# A nanobody against a GIY-YIG nuclease family protein

A lysine on one of the target's helices was the most distinctive residue of this site. In the starting model, all three of the nanobody's CDR loops converged on it. The target was a GIY-YIG nuclease family protein from Cyclobacteriaceae, possibly a single domain of it. All structures and binding effects described here were predicted by computer, and none was measured in a laboratory.

Target sequence: MKTFLYILHSQQLNRFYTGITTLEVEERLENHLAKKYSPLNYTQKANDWEVFFHLVCEDYSQARKIENHIKRMKSYKYIQNLKLYPDISIKLLKKYQSF

Starting nanobody: EVQLVESGGGLVQAGGFLRLSCELRGSTFSSYDMAWFRQAPGKEREFVAGMYVIPLYAEFVKGRFTISRDNAKSTVYLQMSSLKPEDTAIYFCARIRKGSALGSSSYVDYWGRGTQVTVSS

Backbone model:
């Protein structure tokens, strides 16, 4: 099942949010902005989230592994580099290939 | 028809300044990354700067150029300072495929026709 790894940015918070979805990324973003998720979800802290980056993954498992990798890096610069250098995401897709 | 219309190129002495502009007509601007690429004679087209909200720059820029945008005018700018003869090139405006990486011409939806920048010694 086609799954997206996505990264949102809020200028108000000056923060990134990393997630995955089987929805189209714009639909997922609209759901965040409409406050459809838990009030404890970090995305509920701002109303100006926009898509910064997305990556088409083969399936949910690959997307989850890449999401976890990005979250473990805990690096603003790493996220900017994903946007700047396509080779990074190409290597992540290969590293976490599903069967 | 989608058009990207660059302006602001020209001849300038080393150490000089230029401001490039690019207006997108006939399609959506505000939700897309916009970028500048350049191509010197005999070389491959290379990324210079891009942004949606966060400006990102090629390493060779080293703080000399600033990208900005005005969504109300559907226009992206490149403010160039401390220009060097090595900056001589045709500069191309580009709209990037939504959500894609900036640093490769492979992700460009639309190119402008380019504007010449020439920096003399």
């Amino acid at each position: 099942m086609k799954t997206f790894l996505y990264i949102l940015h809020s200028q108000q918070l000056n923060r990134f949010y990393t997630g995955i979805t089987t929805l189209e990324v714009e639909e997922r973003l609209e759901n965040h902005l409409a406050k459809k998720y838990s009030p404890l979800n970090y995305t509920q802290k701002a109303n100006d989230w926009e898509v910064f980056f997305h990556l088409v993954c083969e399936d949910y498992s690959q997307a989850r592994k890449i999401e976890n990798h990005i979250k473990r890096m805990k690096s603003y610069k790493y996220i900017q580099n994903l946007k700047l250098y396509p080779d990074i995401s190409i290597k992540l897709l290969k590293k976490y290939q599903s069967f | 028809e989608v058009q990207l219309v660059e302006s602001g190129g020209g001849l300038v002495q080393a150490g000089g300044f230029l401001r490039l502009s690019c207006e997108l007509r006939g399609s959506t601007f505000s939700s897309y990354d916009m970028a500048w690429f350049r191509q010197a004679p005999g070389k491959e087209r290379e990324f210079v700067a891009g942004m949606y909200v966060i400006p990102l720059y090629a390493e060779f820029v080293k703080g000399r150029f600033t990208i900005s945008r005005d969504n109300a005018k559907s226009t992206v700018y490149l403010q160039m300072s401390s220009l060097k003869p090595e900056d001589t090139a045709i500069y191309f405006c580009a709209r990037i495929r939504k959500g894609s990486a900036l640093g490769s011409s492979s992700y460009v939806d639309y190119w402008g026709r380019g504007t010449q920048v020439t920096v003399s010694s």

Residues are numbered sequentially along each chain, without an antibody numbering scheme. The lysine, Lys83, formed a salt bridge with the binder's Asp33 in CDR1. Its neighbor Leu84 lay against the binder's framework residue Phe47. Nearby target strands offered His9, Phe16, Glu50, Phe52 and His54 to CDR2 and CDR3. Each variant was made from the parent, meaning the best design at that point, and compared with it.

## The rim at target Leu84 and Glu50

G103Q, in CDR3, gave a poorer predicted binder, and the starting design remained the parent. The binder's Gly103 had made a backbone-to-backbone hydrogen bond with target Leu84. Glutamine could in principle make the same bond, but the variant could not be placed reliably on the target, so there were no new contacts to explain the result.

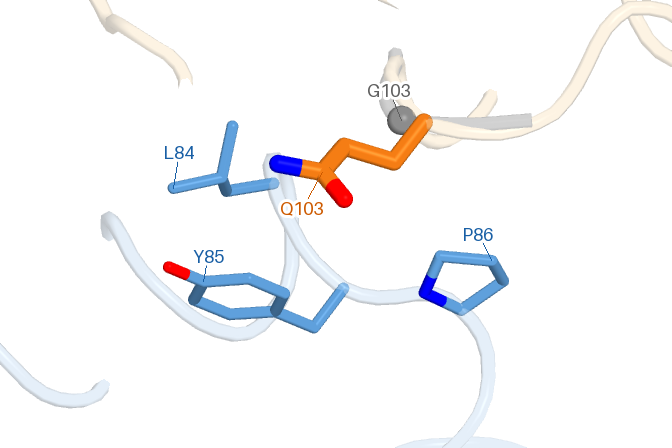
G103Q is shown near target Leu84, Tyr85 and Pro86, with the old residue gray, the new one orange and target residues blue. These views use one predicted model apiece and draw its polar contacts as dashes; only those that persist from model to model count as bonds in the text.

With Y52H, in CDR2, predicted affinity rose, and this variant became the parent. The binder's Tyr52 had rested against target Glu50 and hydrogen-bonded to it, and histidine did both as well. The contacts therefore did not explain the gain, although a smaller polar ring may have fitted more easily beside the carboxylate.

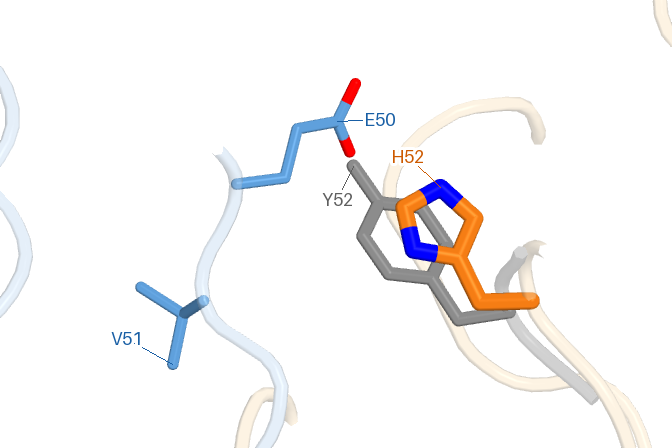
Y52H is shown with target Glu50 and Val51.

## CDR3 along target residues 83 to 86

The variant combining S31K in CDR1 with A101V and G103K in CDR3 was expected to be a stronger binder, and all three substitutions were carried forward. Where the binder's Ala101 had touched only target Pro86, the branched valine also reached Phe53 and Lys83. Lys103 kept the backbone bond to target Leu84 and added contact with Leu84 and Tyr85, plausibly through its long aliphatic stem. Lys31 merely grazed target Glu50, while Ser31 had made no lasting contact.

Elsewhere, the binder's Val53 gained contact with target His9, and its Leu102 with Leu84. Its His52 lost the hydrogen bond to Glu50, and its Tyr107 left Pro86. Broader nonpolar contact probably outweighed these losses, but no single substitution could be credited.

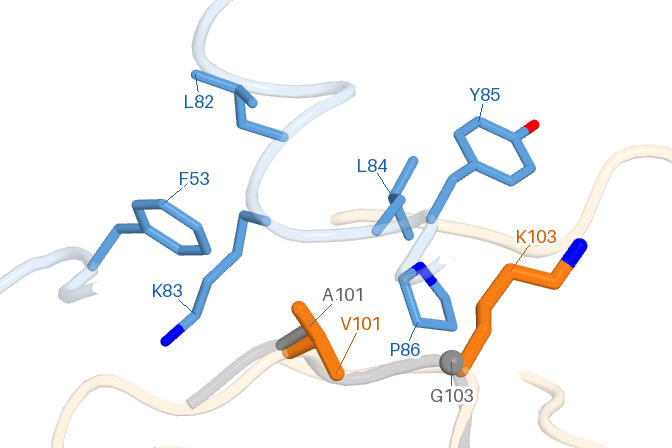
A101V and G103K are shown with target Phe53 and the stretch from Leu82 to Pro86.

## CDR2 and CDR3 around target Lys83

Predicted binding was far weaker with Y57D in CDR2 and L102D in CDR3, and the pair was discarded. The binder's Tyr57 had only brushed target Leu84, whereas Leu102 had lain against Lys83 and Leu84 and shared a backbone hydrogen bond with Lys83. No dependable complex emerged. Aspartate might seem a natural partner for lysine, but it would cover the lysine's hydrocarbon stem poorly.

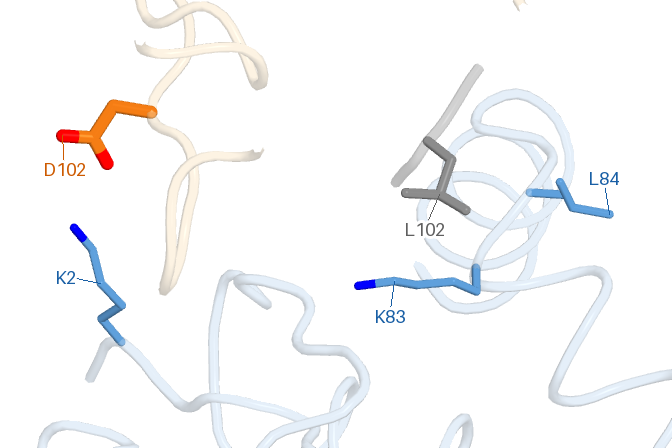
L102D is shown near target Lys83 and Leu84, with the variant laid onto the earlier design's pose.

L56N in CDR2, together with S104M in CDR3, made a much poorer predicted binder and was dropped. The binder's Leu56 had nestled against target Gln80, Lys83 and Leu84, while Ser104 had hardly reached Pro86. The variant's position was uncertain. Putting a polar amide on a largely nonpolar helix surface was the likelier cause, though methionine's share was unknown.

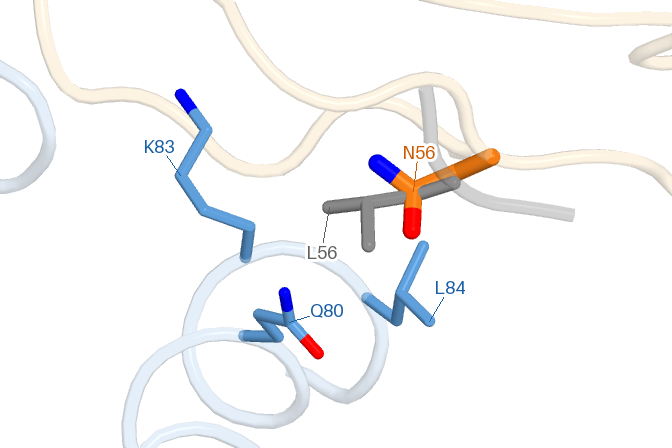
L56N is shown with target Gln80, Lys83 and Leu84.

Predicted affinity fell with the CDR2 pair I54L and Y57T, so the parent stayed. The binder's Ile54 had contacted target His9 and Phe16, and leucine kept Phe16 but exchanged His9 for Phe52. Thr57 lost tyrosine's faint contact with target Leu84. The binder's Val53 also left target His9, and Val101 left target Phe53. This suggested that even conservative changes could loosen the neighboring fit.

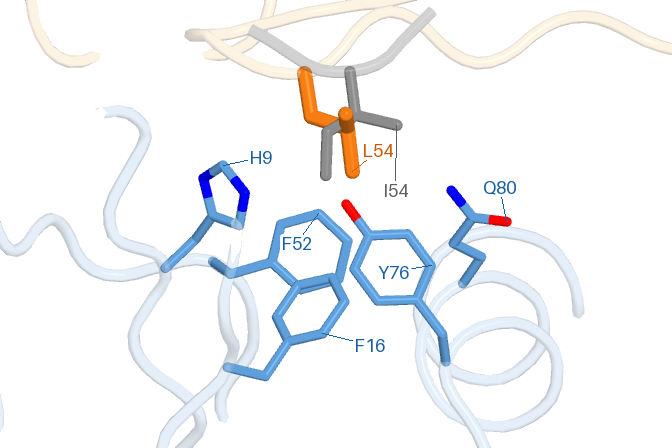
I54L is shown among target His9, Phe16 and Phe52.

L56R alone lowered predicted affinity sharply and was not kept. The CDR2 leucine had fitted against target Gln80, Lys83 and Leu84, but with arginine the binder found no convincing position. As a single substitution, this showed that position 56 itself mattered. A long, positively charged side chain probably suited neither the space nor the adjacent target lysine.

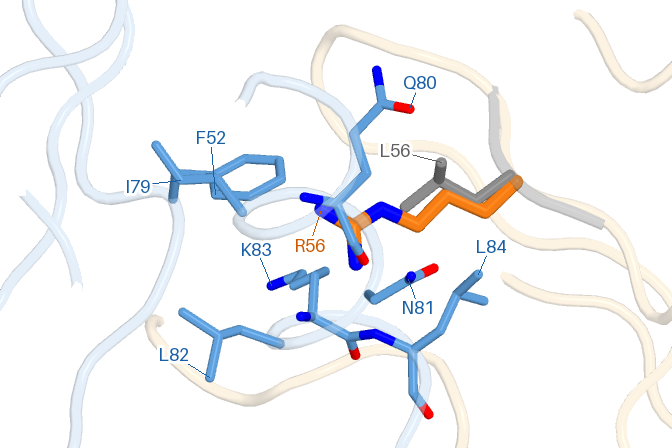
L56R is shown near target Gln80, Lys83 and Leu84, with the variant laid onto the earlier design's pose.

The single CDR3 substitution L102R was likewise expected to give a far weaker binder and was set aside. Leucine had covered target Lys83 and Leu84 while its backbone bonded to Lys83, and the arginine variant had no reliable placement. Both charges had now been tried here, which suggested a need for a well-fitting nonpolar side chain.

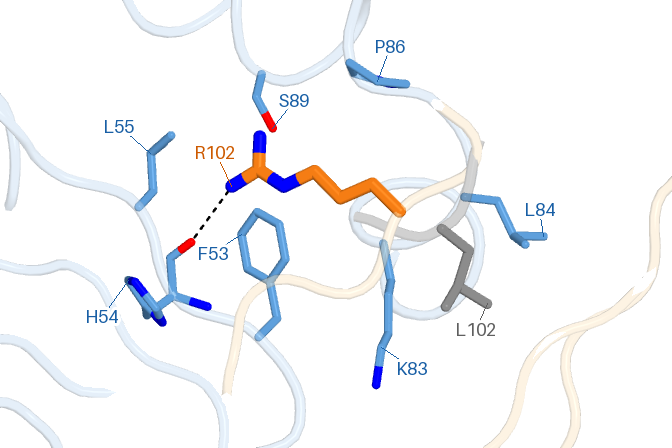
L102R is shown with target Phe53, Lys83, Leu84 and Pro86.

For I54T with Y57F, both in CDR2, predicted binding was much weaker, and the parent was retained. The binder's Ile54 had lain against target His9 and Phe16, and Tyr57 had skimmed Leu84. The new complex was too uncertain to interpret. Threonine keeps isoleucine's branching but offers aromatic rings less hydrocarbon, a plausible cost that could not be separated from the loss of tyrosine's hydroxyl.

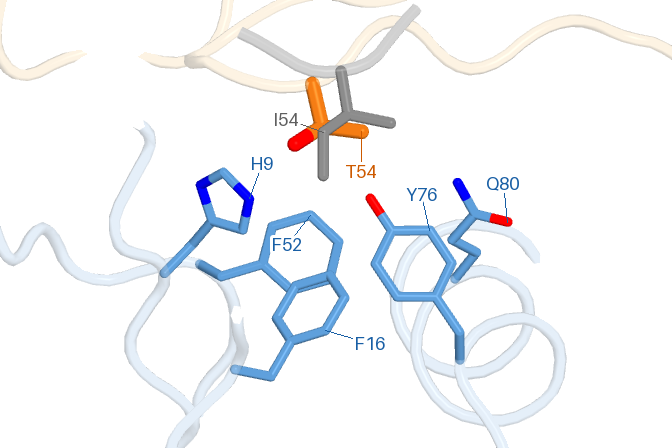
I54T is shown with target His9, Phe16 and Phe52.

Combining D33Y in CDR1 with S100H and K103R in CDR3 produced a far poorer predicted binder, which was discarded. In the parent, Asp33 had formed the salt bridge to target Lys83, Ser100 had a backbone-mediated hydrogen bond to that lysine, and Lys103 had engaged Leu84 and Tyr85. No trustworthy arrangement replaced these contacts. Tyrosine cannot supply aspartate's negative charge, but any of the three changes could have contributed.

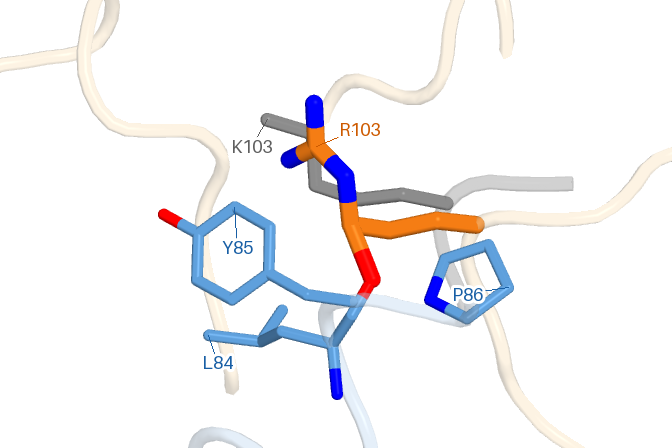
K103R is shown beside target Leu84, Tyr85 and Pro86.

## CDR3 at the target strand from Glu50 to His54

Predicted affinity fell steeply with G99R and S100D in CDR3, and neither was kept. The binder's Gly99 had made a backbone-to-backbone hydrogen bond with target His54, whereas Arg99 only leaned against that residue. Asp100 lost serine's bond to target Lys83 and scarcely reached His54, and the binder's Val53 lost contact with His9. Glycine's small size and flexibility may have been what let the two backbones meet.

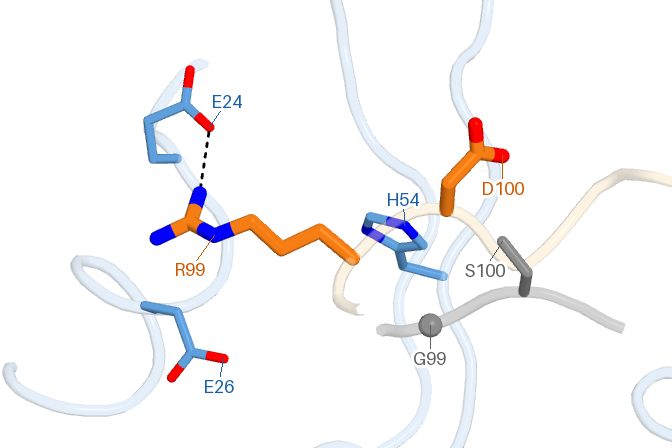
G99R and S100D are shown near target Glu24, Glu26 and His54, with the old binder laid onto the new pose.

K98R with S105T, also in CDR3, gave higher predicted affinity, and this variant became the parent. The binder's Lys98 had formed a salt bridge with target Glu26. Arginine instead paired with Glu50, lay against Glu26 and Val51, and made a backbone-mediated hydrogen bond to His54. Its broad guanidinium group probably suited this acidic patch. Neither serine nor threonine at binder position 105 touched the target consistently, so arginine was the likelier contributor, although it was not tested alone. The binder's Leu102 lost its contact with target Leu84.

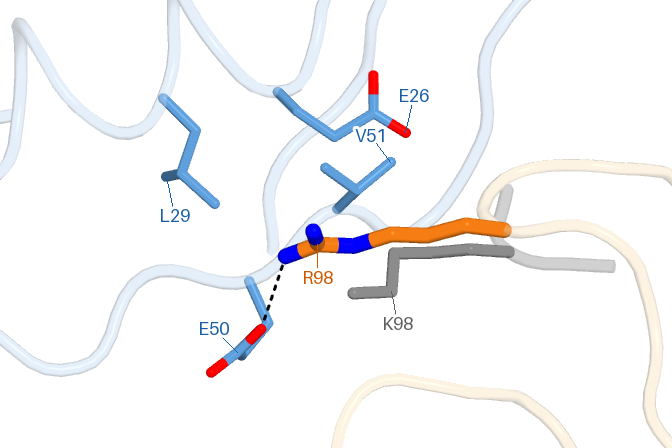
K98R is shown with target Glu26, Leu29, Glu50 and Val51.

## Both loops across the target's strands and helix

The variant carrying V53P in CDR2 and K103S in CDR3 was expected to bind far more weakly and was dropped. Proline met target His9 and Phe52, where valine had touched Gln11. Ser103 hydrogen-bonded to the backbone of target Leu84 but lacked lysine's contact surface against Leu84 and Tyr85. The binder's Ile54 moved from target Phe16 to Gln80, and Val101 lost target Phe53 and Lys83. The fit of both loops appeared to have shifted.

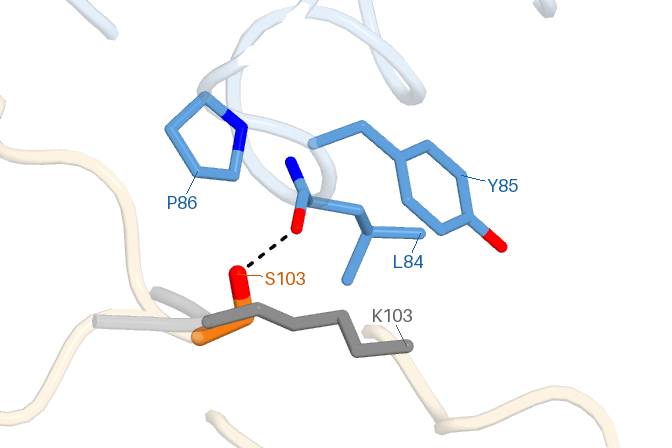
K103S is shown with target Leu84, Tyr85 and Pro86.

L56I in CDR2 with G99R in CDR3 gave much lower predicted affinity, leaving the parent in place. Leucine had contacted target Gln80, Lys83 and Leu84, and glycine had bonded to the His54 backbone. The variant could not be positioned with confidence. Isoleucine branches closer to the backbone and may have fitted poorly, but G99R had already appeared in a much weaker predicted binder and might have been sufficient.

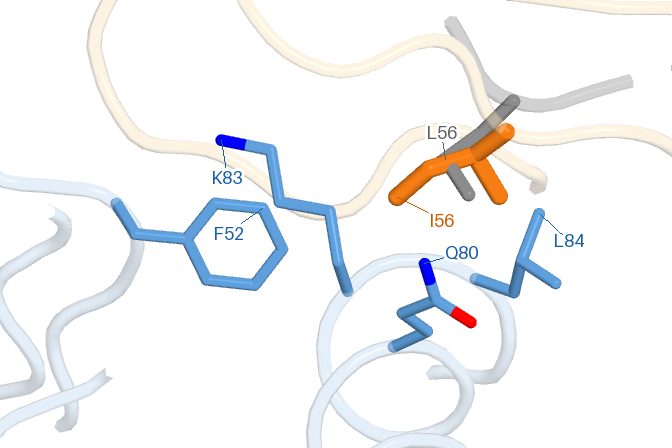
L56I is shown with target Phe52, Gln80, Lys83 and Leu84.

Predicted binding was also far weaker for L56Y in CDR2 with L102V in CDR3, and both were rejected. The two leucines had flanked target Lys83, with Leu56 also touching Gln80 and Leu84. No well-defined complex was obtained. Tyrosine is bulkier than leucine and valine is shorter, so shape probably mattered as well as hydrophobicity in at least one position.

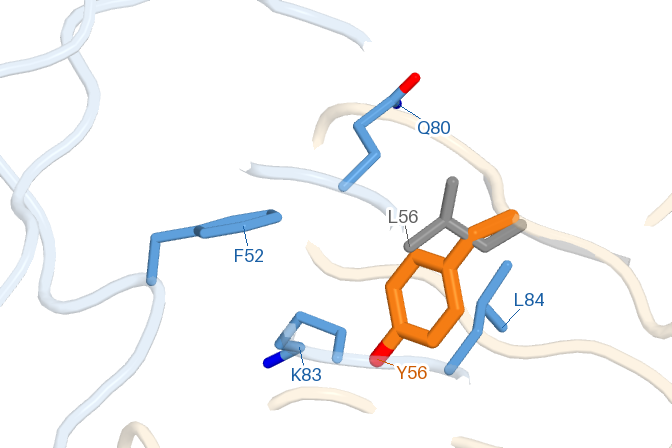
L56Y is shown with target Phe52, Gln80, Lys83 and Leu84.

With V101P and K103P in CDR3, the design was a poorer predicted binder, and the parent stood. Pro101 kept valine's contact with target Pro86 but lost Phe53 and Lys83. Pro103 touched target Leu84 and Pro86, giving up lysine's contact with Tyr85 and its backbone bond to Leu84. Proline restricts the backbone and has no amide hydrogen to donate, which may explain the lost bond. A salt bridge gained between the binder's Arg98 and target Glu26 did not compensate.

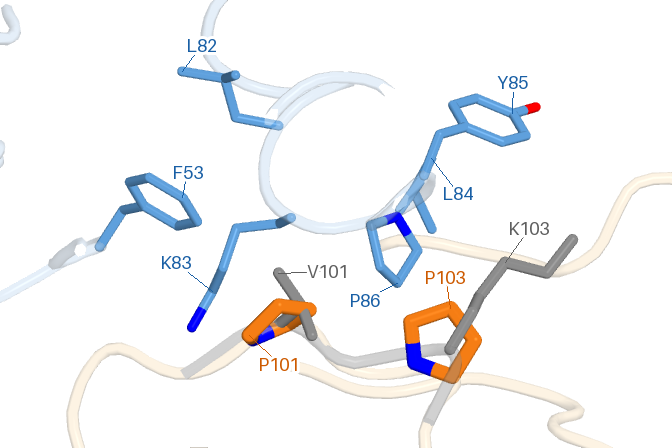
V101P and K103P are shown with target Phe53 and the stretch from Leu82 to Pro86.

I54Q in CDR2 with G99L in CDR3 caused a large fall in predicted affinity and was not adopted. The binder's Ile54 had rested on target His9 and Phe16, and Gly99 had paired with the backbone of target His54. The variant's placement was unresolved. A polar amide against the rings, crowding at the strand, or both could have been responsible.

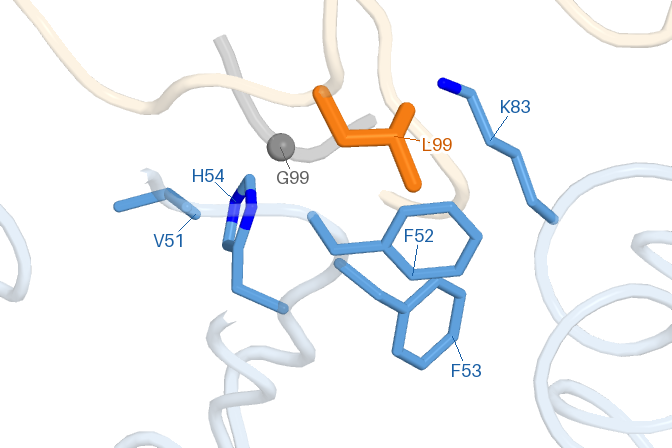
G99L is shown near target Val51, Phe52, Phe53 and His54.

## The whole interface

The best design overall carried S31K, Y52H, K98R, A101V, G103K and S105T. Its modelled interface was well defined, and it was expected to be a far stronger binder than the starting nanobody.

Final nanobody: EVQLVESGGGLVQAGGFLRLSCELRGSTFSKYDMAWFRQAPGKEREFVAGMHVIPLYAEFVKGRFTISRDNAKSTVYLQMSSLKPEDTAIYFCARIRRGSVLKSTSYVDYWGRGTQVTVSS

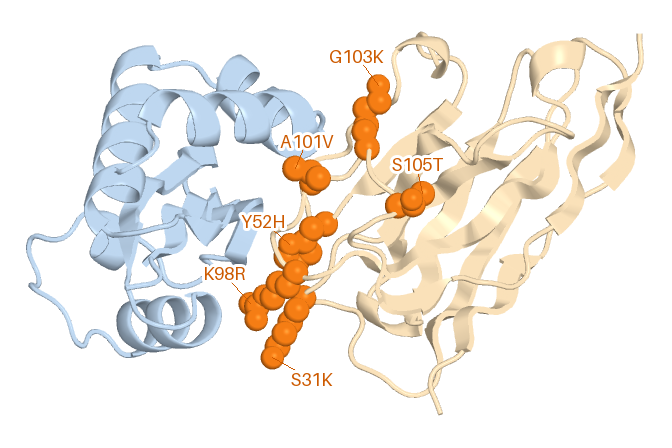
The final complex is shown with the target pale blue, the binder pale orange and the side chains that differ from the start as orange spheres.

The predictions favored surrounding target Lys83 with complementary chemistry: the binder's Asp33 for its charge, Ser100 for a hydrogen bond, and leucines at 56 and 102 for nonpolar contact. Along the target's strands, they favored isoleucine at binder position 54 against His9 and Phe16, histidine at 52 and arginine at 98 beside Glu50, and glycine at 99 for backbone pairing with His54. The preferred CDR3 also had valine at 101, spanning target Phe53, Lys83 and Pro86, and lysine at 103, lying along Leu84 and Tyr85.

The clearest things to avoid were arginine at binder position 56 or 102 and glutamine at 103, each tested alone. Combined substitutions argued less directly against other replacements for the two leucines, polar residues at 54, bulk at 99, loss of the charge at 33, and proline at 53, 101 or 103. Overall, the predictions favored added side-chain contact that preserved the backbone hydrogen bonds between CDR3 and the target.